# Antibody variants against a DUF982 protein

The target was a DUF982 domain-containing protein from Alphaproteobacteria, possibly a single domain of it. Its site comprised a helical surface and an adjoining, positively charged loop.

Target sequence: MQKNHFEVPVTVKTGNEGDSKVLSSPREASDYLLNGWQGKRSAKHRAALQACHDAVSSGKPAMTARRAFVAAAREADLLVSDKVPG

Starting antibody Fv: VH: QVQLVQSGAEVKKPGASVKVSCKASGYTFTDYAMHWVRQAPGQGLEWVGWIYIDLGKTFYAQKFRGRVTMTRDTSISTAYMELSRLRSDDTAVYYCARGLTPGKVYDTALDPWGRGTLVTVSS VL: QAVLTQPPSVSGAPGQRVTISCTGSSSLIGAGNGVHWYQQLPGTAPKLLIYENNKRASGVPDRFSGSKSGTSASLAITGLQAEDEADYYCQSIDDDTSDLVFGGGTQLTVL

Backbone model:
């Protein structure tokens, strides 16, 4: 099992209405939190950044990063899907 | 020992820019956040923004967005804050201050602090 | 912008106990954000005293303590000494903006 990948990808909104992006790892999620984030930079946003950083830098579980990211994306109304596509 | 050594005092005219440096030693520079906090004469502390050194990610106080840039050069363990379009009410001591905990991206507790850089803006 | 409110000044005699309050909205002083305290001696940079409501920074004497209840935080100094004469700032992060916010500061005078 790849430590740095989400077992189930997360789909999030992008800049244009109707557009989405599939995120498959803590690194991709971190990039979105830093560069693609359109919501408030709330406590959940900060927690997601931290959990993604920990997964990338310290080998902490990708599942923990995924849970924190989904919570932040849901709060910001940026979550499209947290389930297997199709 | 952990030290933050800041550049010397600056005197600037309104409309100019200033770039203050903060050289870190005694710890792993890339493991921590660096904040910038200013203090106008006889006034309290005002947060300007921060940079997480490893990622280069910056967050600026709303008041300063559009006028401040925070950067770093990891090869010389130095953080920078540049403030543009200076006004007389930007006169202050500018401190760099490190996040307390290694690996904490959004570190809000600040230890240690540099000694400050006085920036004077006068016509 | 959200504000942390501190009394402008407090005073006490040597050996006494003083407290400094810090109040703010729930976005500033709430369950998810810790309150930090700094001492600024005259002519010097601030120094971290207390972080995460009640944890002492390295080298800080145990006569300094912090607490948080509701939307209020407090710094207590017991056994007051002349060298405690300084400005004290509380600080937190605003959960709505992620900006760091300092209180206005409290000048402690030792009588």

All structures and outcomes here were computed predictions, untested by experiment. Numbering runs sequentially along each chain, and antibody residues are marked heavy or light, while unmarked residues belong to the target.

At the start, heavy CDR-H2 met target L34, R41 and H53, CDR-H3 lay against R46, L49, Q50 and H53, and light CDR-L3 engaged R41 and R46. Each replacement was made on the best design so far, called the working design.

## Design 1: heavy L55N and light D95A

Heavy L55N with light D95A gave a far poorer predicted binder. Light D95 in CDR-L3 had formed a salt bridge with target R46, while heavy L55 in CDR-H2 had only grazed L34 and H53. The variant could not be placed reliably. Losing the charge pair was a plausible cause, though the replacements were not separated.

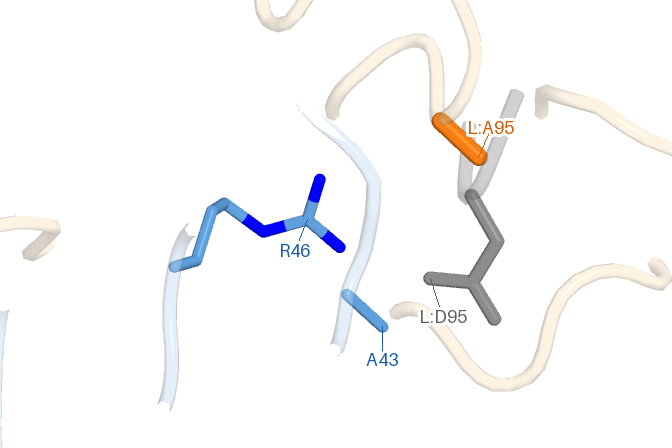
Light D95A is shown near target A43 and R46, with the old side chain gray, the new one orange and target residues blue. In every panel, a dashed line is a polar contact in that particular model; the text counts only contacts that most of the models share.

## Design 2: heavy V105P and light L28I

With heavy V105P and light L28I, the modelled interface deteriorated sharply. Heavy V105 in CDR-H3 had rested against Q50 and H53, its backbone hydrogen-bonded to Q50, whereas light L28 in CDR-L1 had no lasting contact. No dependable pose emerged. Proline lacks an amide hydrogen and restricts the backbone, so it may have disrupted CDR-H3.

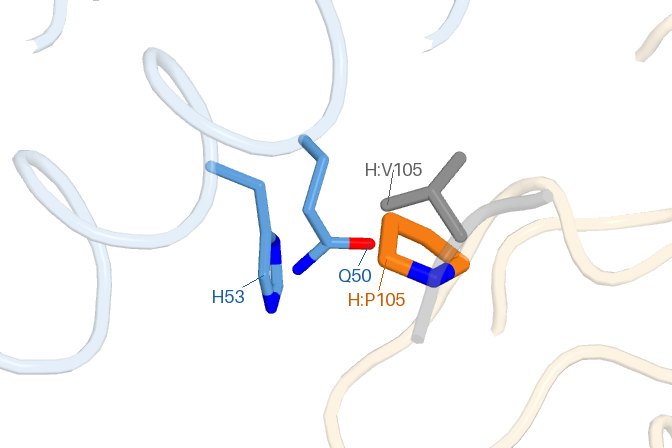
Heavy V105P is shown with target Q50 and H53.

## Design 3: light I93Y

Light I93Y was inferior by the score. The CDR-L3 isoleucine had leaned on R46. Tyrosine kept that contact, reached R41 and bonded to its backbone, but light S98 lost its hydrogen bonds to both arginines. The larger ring apparently disturbed its neighbour's interactions.

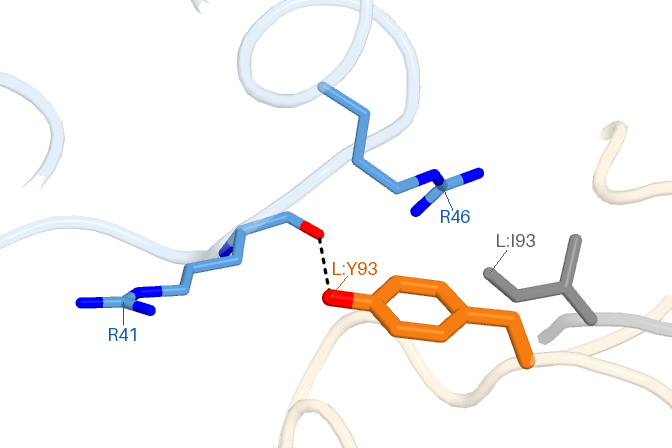
Light I93Y appears beside target R41 and R46.

## Design 4: light D96Q and T97W

Light D96Q with light T97W left the score essentially level, and neither was kept. In CDR-L3, light position 96 exchanged a faint touch on K40 for a backbone hydrogen bond with R41. The tryptophan, like the threonine, merely brushed R41, suggesting that its bulk went largely unused.

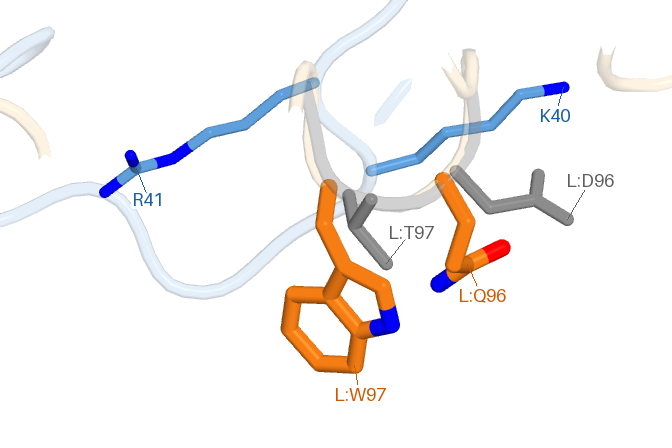
Light D96Q and T97W are shown near target K40 and R41, with the old binder laid onto the new pose.

## Design 5: heavy V105Q

Heavy V105Q produced a much poorer predicted binder. Valine had packed against Q50 and H53, but the glutamine variant had no trustworthy placement. A longer, polar side chain probably suited this spot on the helix less well than a compact hydrophobic one.

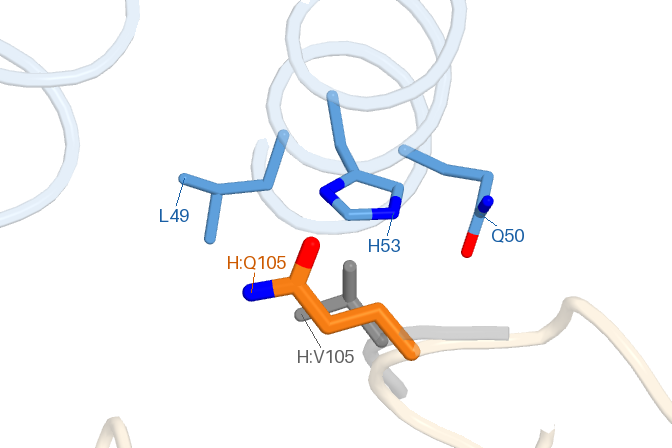
Heavy V105Q is drawn with target L49, Q50 and H53.

## Design 6: heavy K57Y and V105L

The modelled interface improved with heavy K57Y and V105L, and this became the working design. In CDR-H2, the lysine had packed only on L34, whereas tyrosine also reached L49 and H53 and hydrogen-bonded to S30. Heavy L105 retained the backbone bond to Q50 and lay against L49 and H53. An aromatic ring spanning exposed leucines offered a reasonable explanation, although this pairing could not assign the credit.

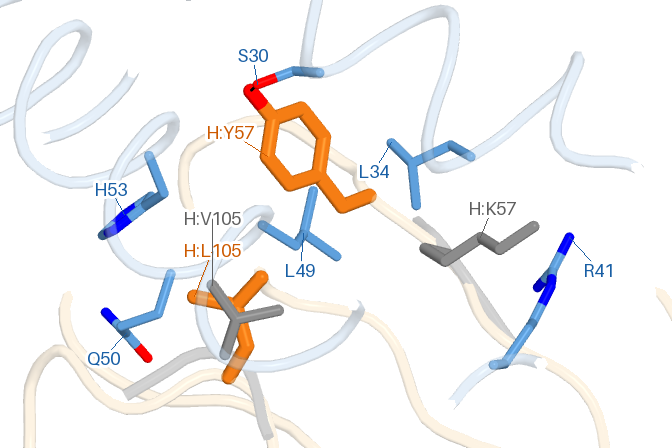
Heavy K57Y and V105L appear among target S30, L34, R41, L49, Q50 and H53.

## Design 7: light S98D

Light S98D was far inferior to the new working design by the score. This CDR-L3 serine had hydrogen-bonded to R46 and to the backbone of R41 and S42. Aspartate gained a salt bridge with R46 but gave up the bonds to the loop, and light D95 lost its backbone bond to A43. Matching the charge seemingly could not make up for a poorer fit against the target's backbone.

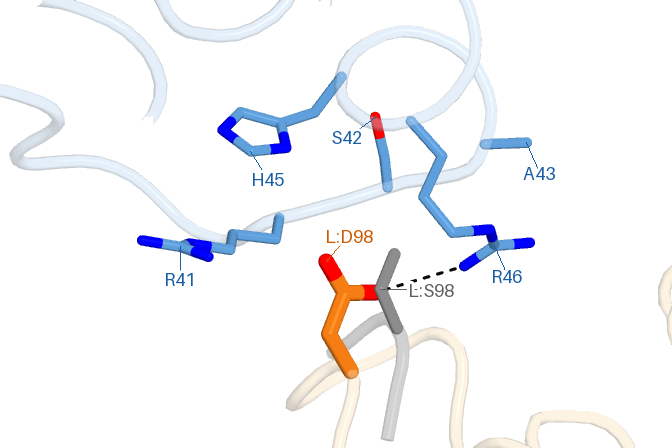
Light S98D is shown with target R41, S42, A43, H45 and R46.

## Design 8: heavy K104S and light S98R

Combining heavy K104S with light S98R made a far poorer predicted binder. Heavy K104 in CDR-H3 had scarcely reached Q50, while light S98 had been closely engaged with R41, S42 and R46. The new pose was too uncertain to interpret, but an arginine between target arginines could have caused crowding and repulsion.

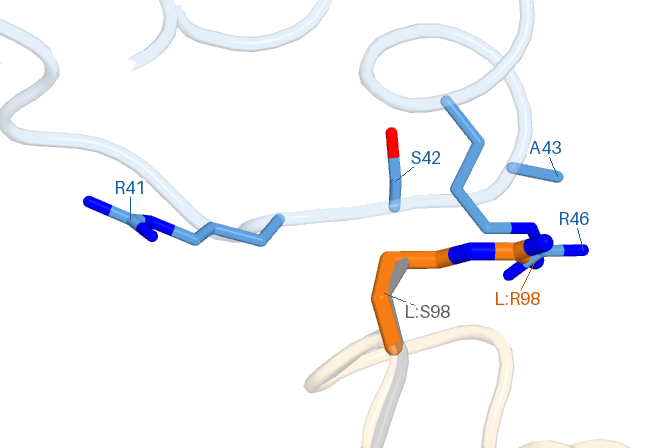
Light S98R is laid onto the earlier design's pose, near target R41, S42, A43 and R46.

## Design 9: heavy Y57G and light S98D

The modelled interface deteriorated greatly with heavy Y57G and light S98D. Glycine reduced the tyrosine's contacts with S30, L34, L49 and H53 to a glancing touch on L34. Aspartate again traded bonds to the loop for a salt bridge with R46. Since light S98D had been very costly alone, the glycine's share remained unclear.

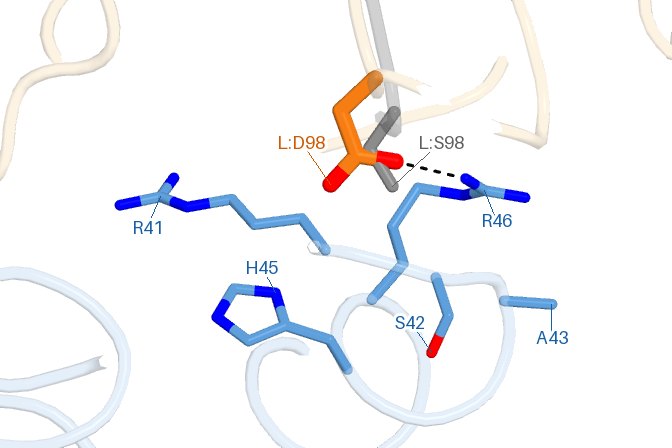
Light S98D appears alongside target R41, S42, A43, H45 and R46.

## Design 10: light I93W and D96Q

Light I93W with light D96Q was inferior by the score. The isoleucine had contacted R46 and the aspartate had skimmed K40, R41 and S42, but neither new residue held a steady contact. Light D95 and light S98 also lost backbone bonds to the target. As with tyrosine, a large ring at light position 93 may have unsettled CDR-L3.

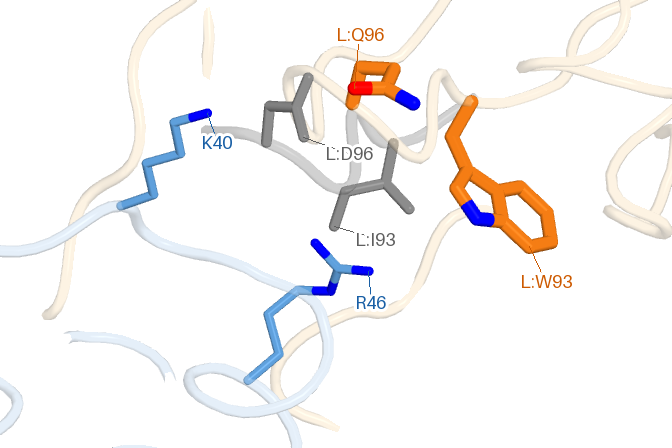
Light I93W and D96Q are drawn with target K40 and R46.

## Design 11: heavy L105F and light S98W

Heavy L105F plus light S98W yielded a poorer predicted binder. Phenylalanine added packing against L34 and Q50, and tryptophan exchanged the serine's hydrogen bonds for contact with L34, R41, H45 and L49. Meanwhile heavy Y106 came away from R46. The added hydrophobic contact apparently did not repay these losses.

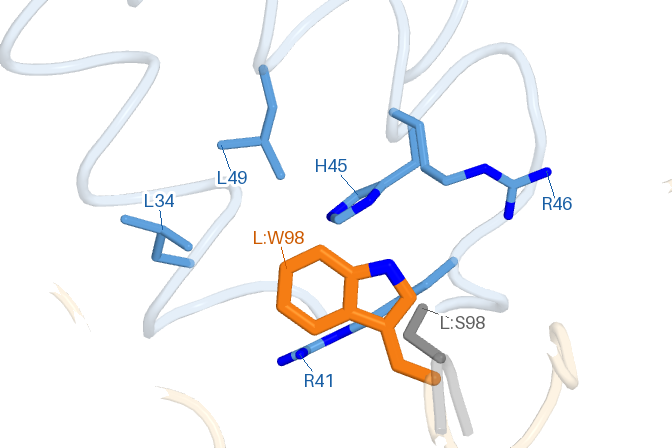
Light S98W is shown with target L34, R41, H45, R46 and L49, with the old binder laid onto the new pose.

## Design 12: heavy L55V

Heavy L55V was a comparable predicted binder and was not carried forward. Valine rested on H53 as leucine had in the working design, suggesting that either aliphatic side chain could supply this CDR-H2 contact.

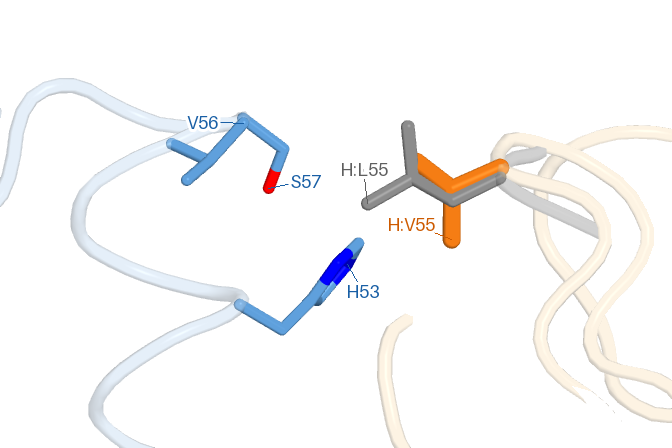
Heavy L55V appears near target H53, V56 and S57.

## Design 13: heavy L55Y and L105M

With heavy L55Y and L105M, the modelled interface deteriorated. Tyrosine still met H53, and methionine preserved the packing on L49 and H53 and the backbone bond to Q50. These local contacts did not explain the result, although farther away CDR-L3 lost hydrogen bonds to S42 and A43.

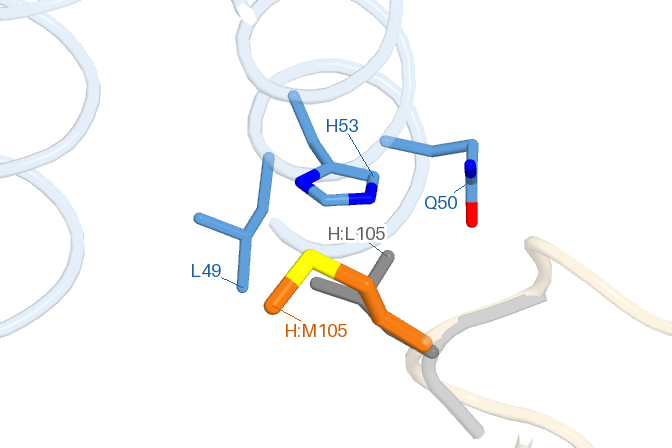
Heavy L105M is shown against target L49, Q50 and H53.

## Design 14: heavy Y57F and light S98T

Heavy Y57F together with light S98T was far inferior by the score. Lacking the hydroxyl, phenylalanine lost the bond to S30, and its packing shrank to L34 alone. Threonine touched R41 but made none of the serine's hydrogen bonds, perhaps because its extra methyl group fitted badly. Either conservative replacement could have been responsible.

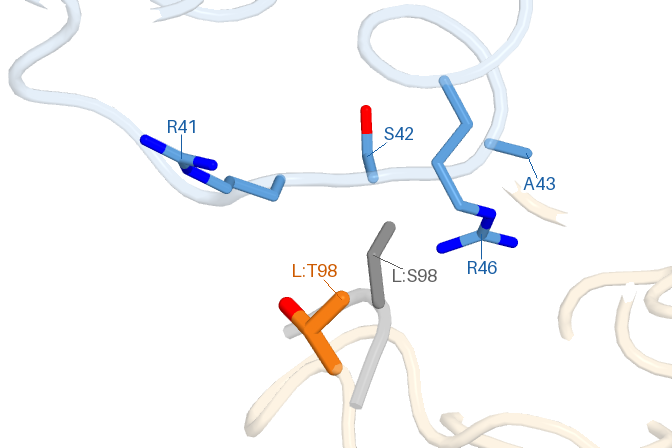
Light S98T is drawn beside target R41, S42, A43 and R46.

## Design 15: heavy Y106W and light S98G

Heavy Y106W with light S98G gave a far better predicted binder, which became the working design. In CDR-H3, the tyrosine had packed only on R46, whereas tryptophan spread across R41, H45, R46 and L49. Glycine surrendered the serine's hydrogen bonds, but light D95 now bonded to the R41 backbone and light N33 to R46. Removing the serine side chain may have made room for the indole, though neither replacement was tried alone.

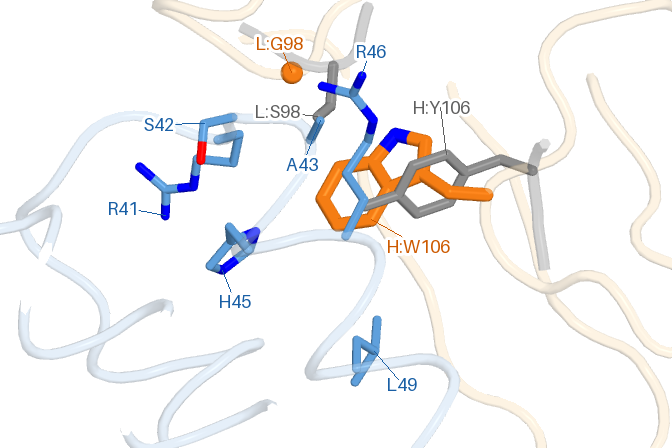
Heavy Y106W and light S98G appear with target R41, S42, A43, H45, R46 and L49.

## Design 16: heavy L105V

Heavy L105V, a return to the starting residue, was superior by the score and was kept. Valine held the leucine's contacts and added packing on Q50. Nearby, heavy D54 settled against H53, heavy L55 reached S57, and heavy Y57 regained its bond to S30. The shorter side chain probably let CDR-H2 sit closer to the helices.

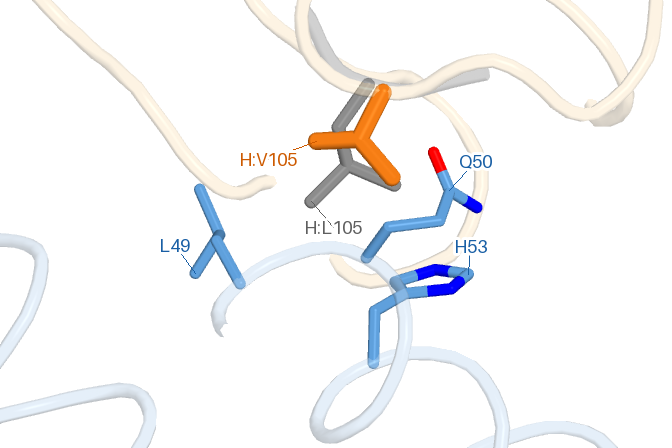
Heavy L105V is shown with target L49, Q50 and H53.

## Design 17: light D95K

Light D95K made the modelled interface deteriorate. Lysine preserved the backbone bond with R41 but lost the salt bridge to R46 and the packing on S42, and light N33 also let go of R46. This supported a preference for negative charge at this position.

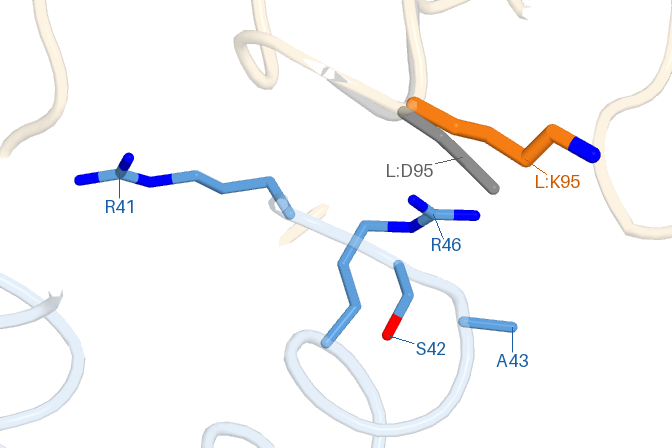
Light D95K appears near target R41, S42, A43 and R46.

## Design 18: heavy V105L and light T97Y

Heavy V105L with light T97Y was a poorer predicted binder. Leucine gave up the packing on Q50, while heavy W50 lost contact with L49 and heavy D54 with H53. Light position 97 only grazed R41 before and after. The result agreed with design 16, where valine had been favored over leucine in isolation.

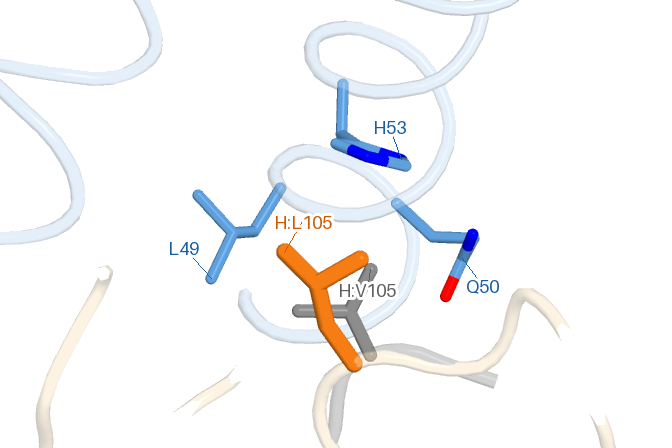
Heavy V105L is drawn with target L49, Q50 and H53.

## Overall result

Design 16 was the best overall and a far better predicted binder than the start, from which it differed by heavy K57Y, heavy Y106W and light S98G.

Final sequence: VH: QVQLVQSGAEVKKPGASVKVSCKASGYTFTDYAMHWVRQAPGQGLEWVGWIYIDLGYTFYAQKFRGRVTMTRDTSISTAYMELSRLRSDDTAVYYCARGLTPGKVWDTALDPWGRGTLVTVSS VL: QAVLTQPPSVSGAPGQRVTISCTGSSSLIGAGNGVHWYQQLPGTAPKLLIYENNKRASGVPDRFSGSKSGTSASLAITGLQAEDEADYYCQSIDDDTGDLVFGGGTQLTVL

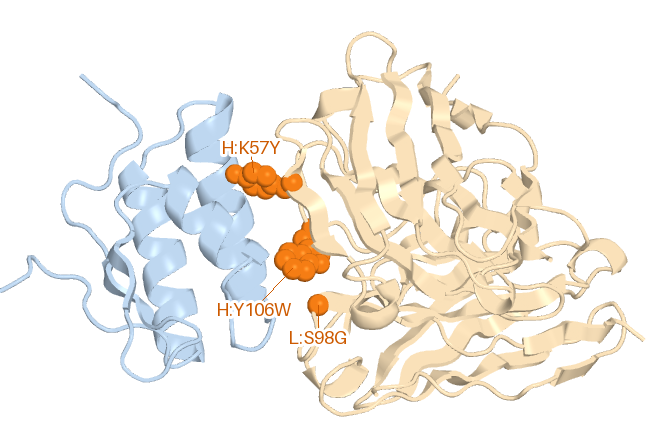
The whole final complex is shown with the target pale blue, the binder pale orange and the side chains that differ from the start as orange spheres.

## What the predictions favored

On the target's helices, the predictions favored tyrosine at heavy 57, covering L34, L49 and H53 while bonding to S30, and compact valine at heavy 105, with its backbone bonded to Q50. Heavy W50, heavy Y52 and heavy D54 supported this patch, and either leucine or valine served at heavy 55.

Around R41 and R46, they favored tryptophan at heavy 106 paired with glycine at light 98, isoleucine at light 93, and aspartate at light 95 to pair with R46. They weighed against large rings at light 93, loss of the negative charge at light 95, and glutamine or probably proline at heavy 105. Every design with a residue larger than serine at light 98 fared worse, even when it gained a salt bridge. Added contacts were generally unhelpful when they cost CDR-L3 its hydrogen bonds to the target's backbone.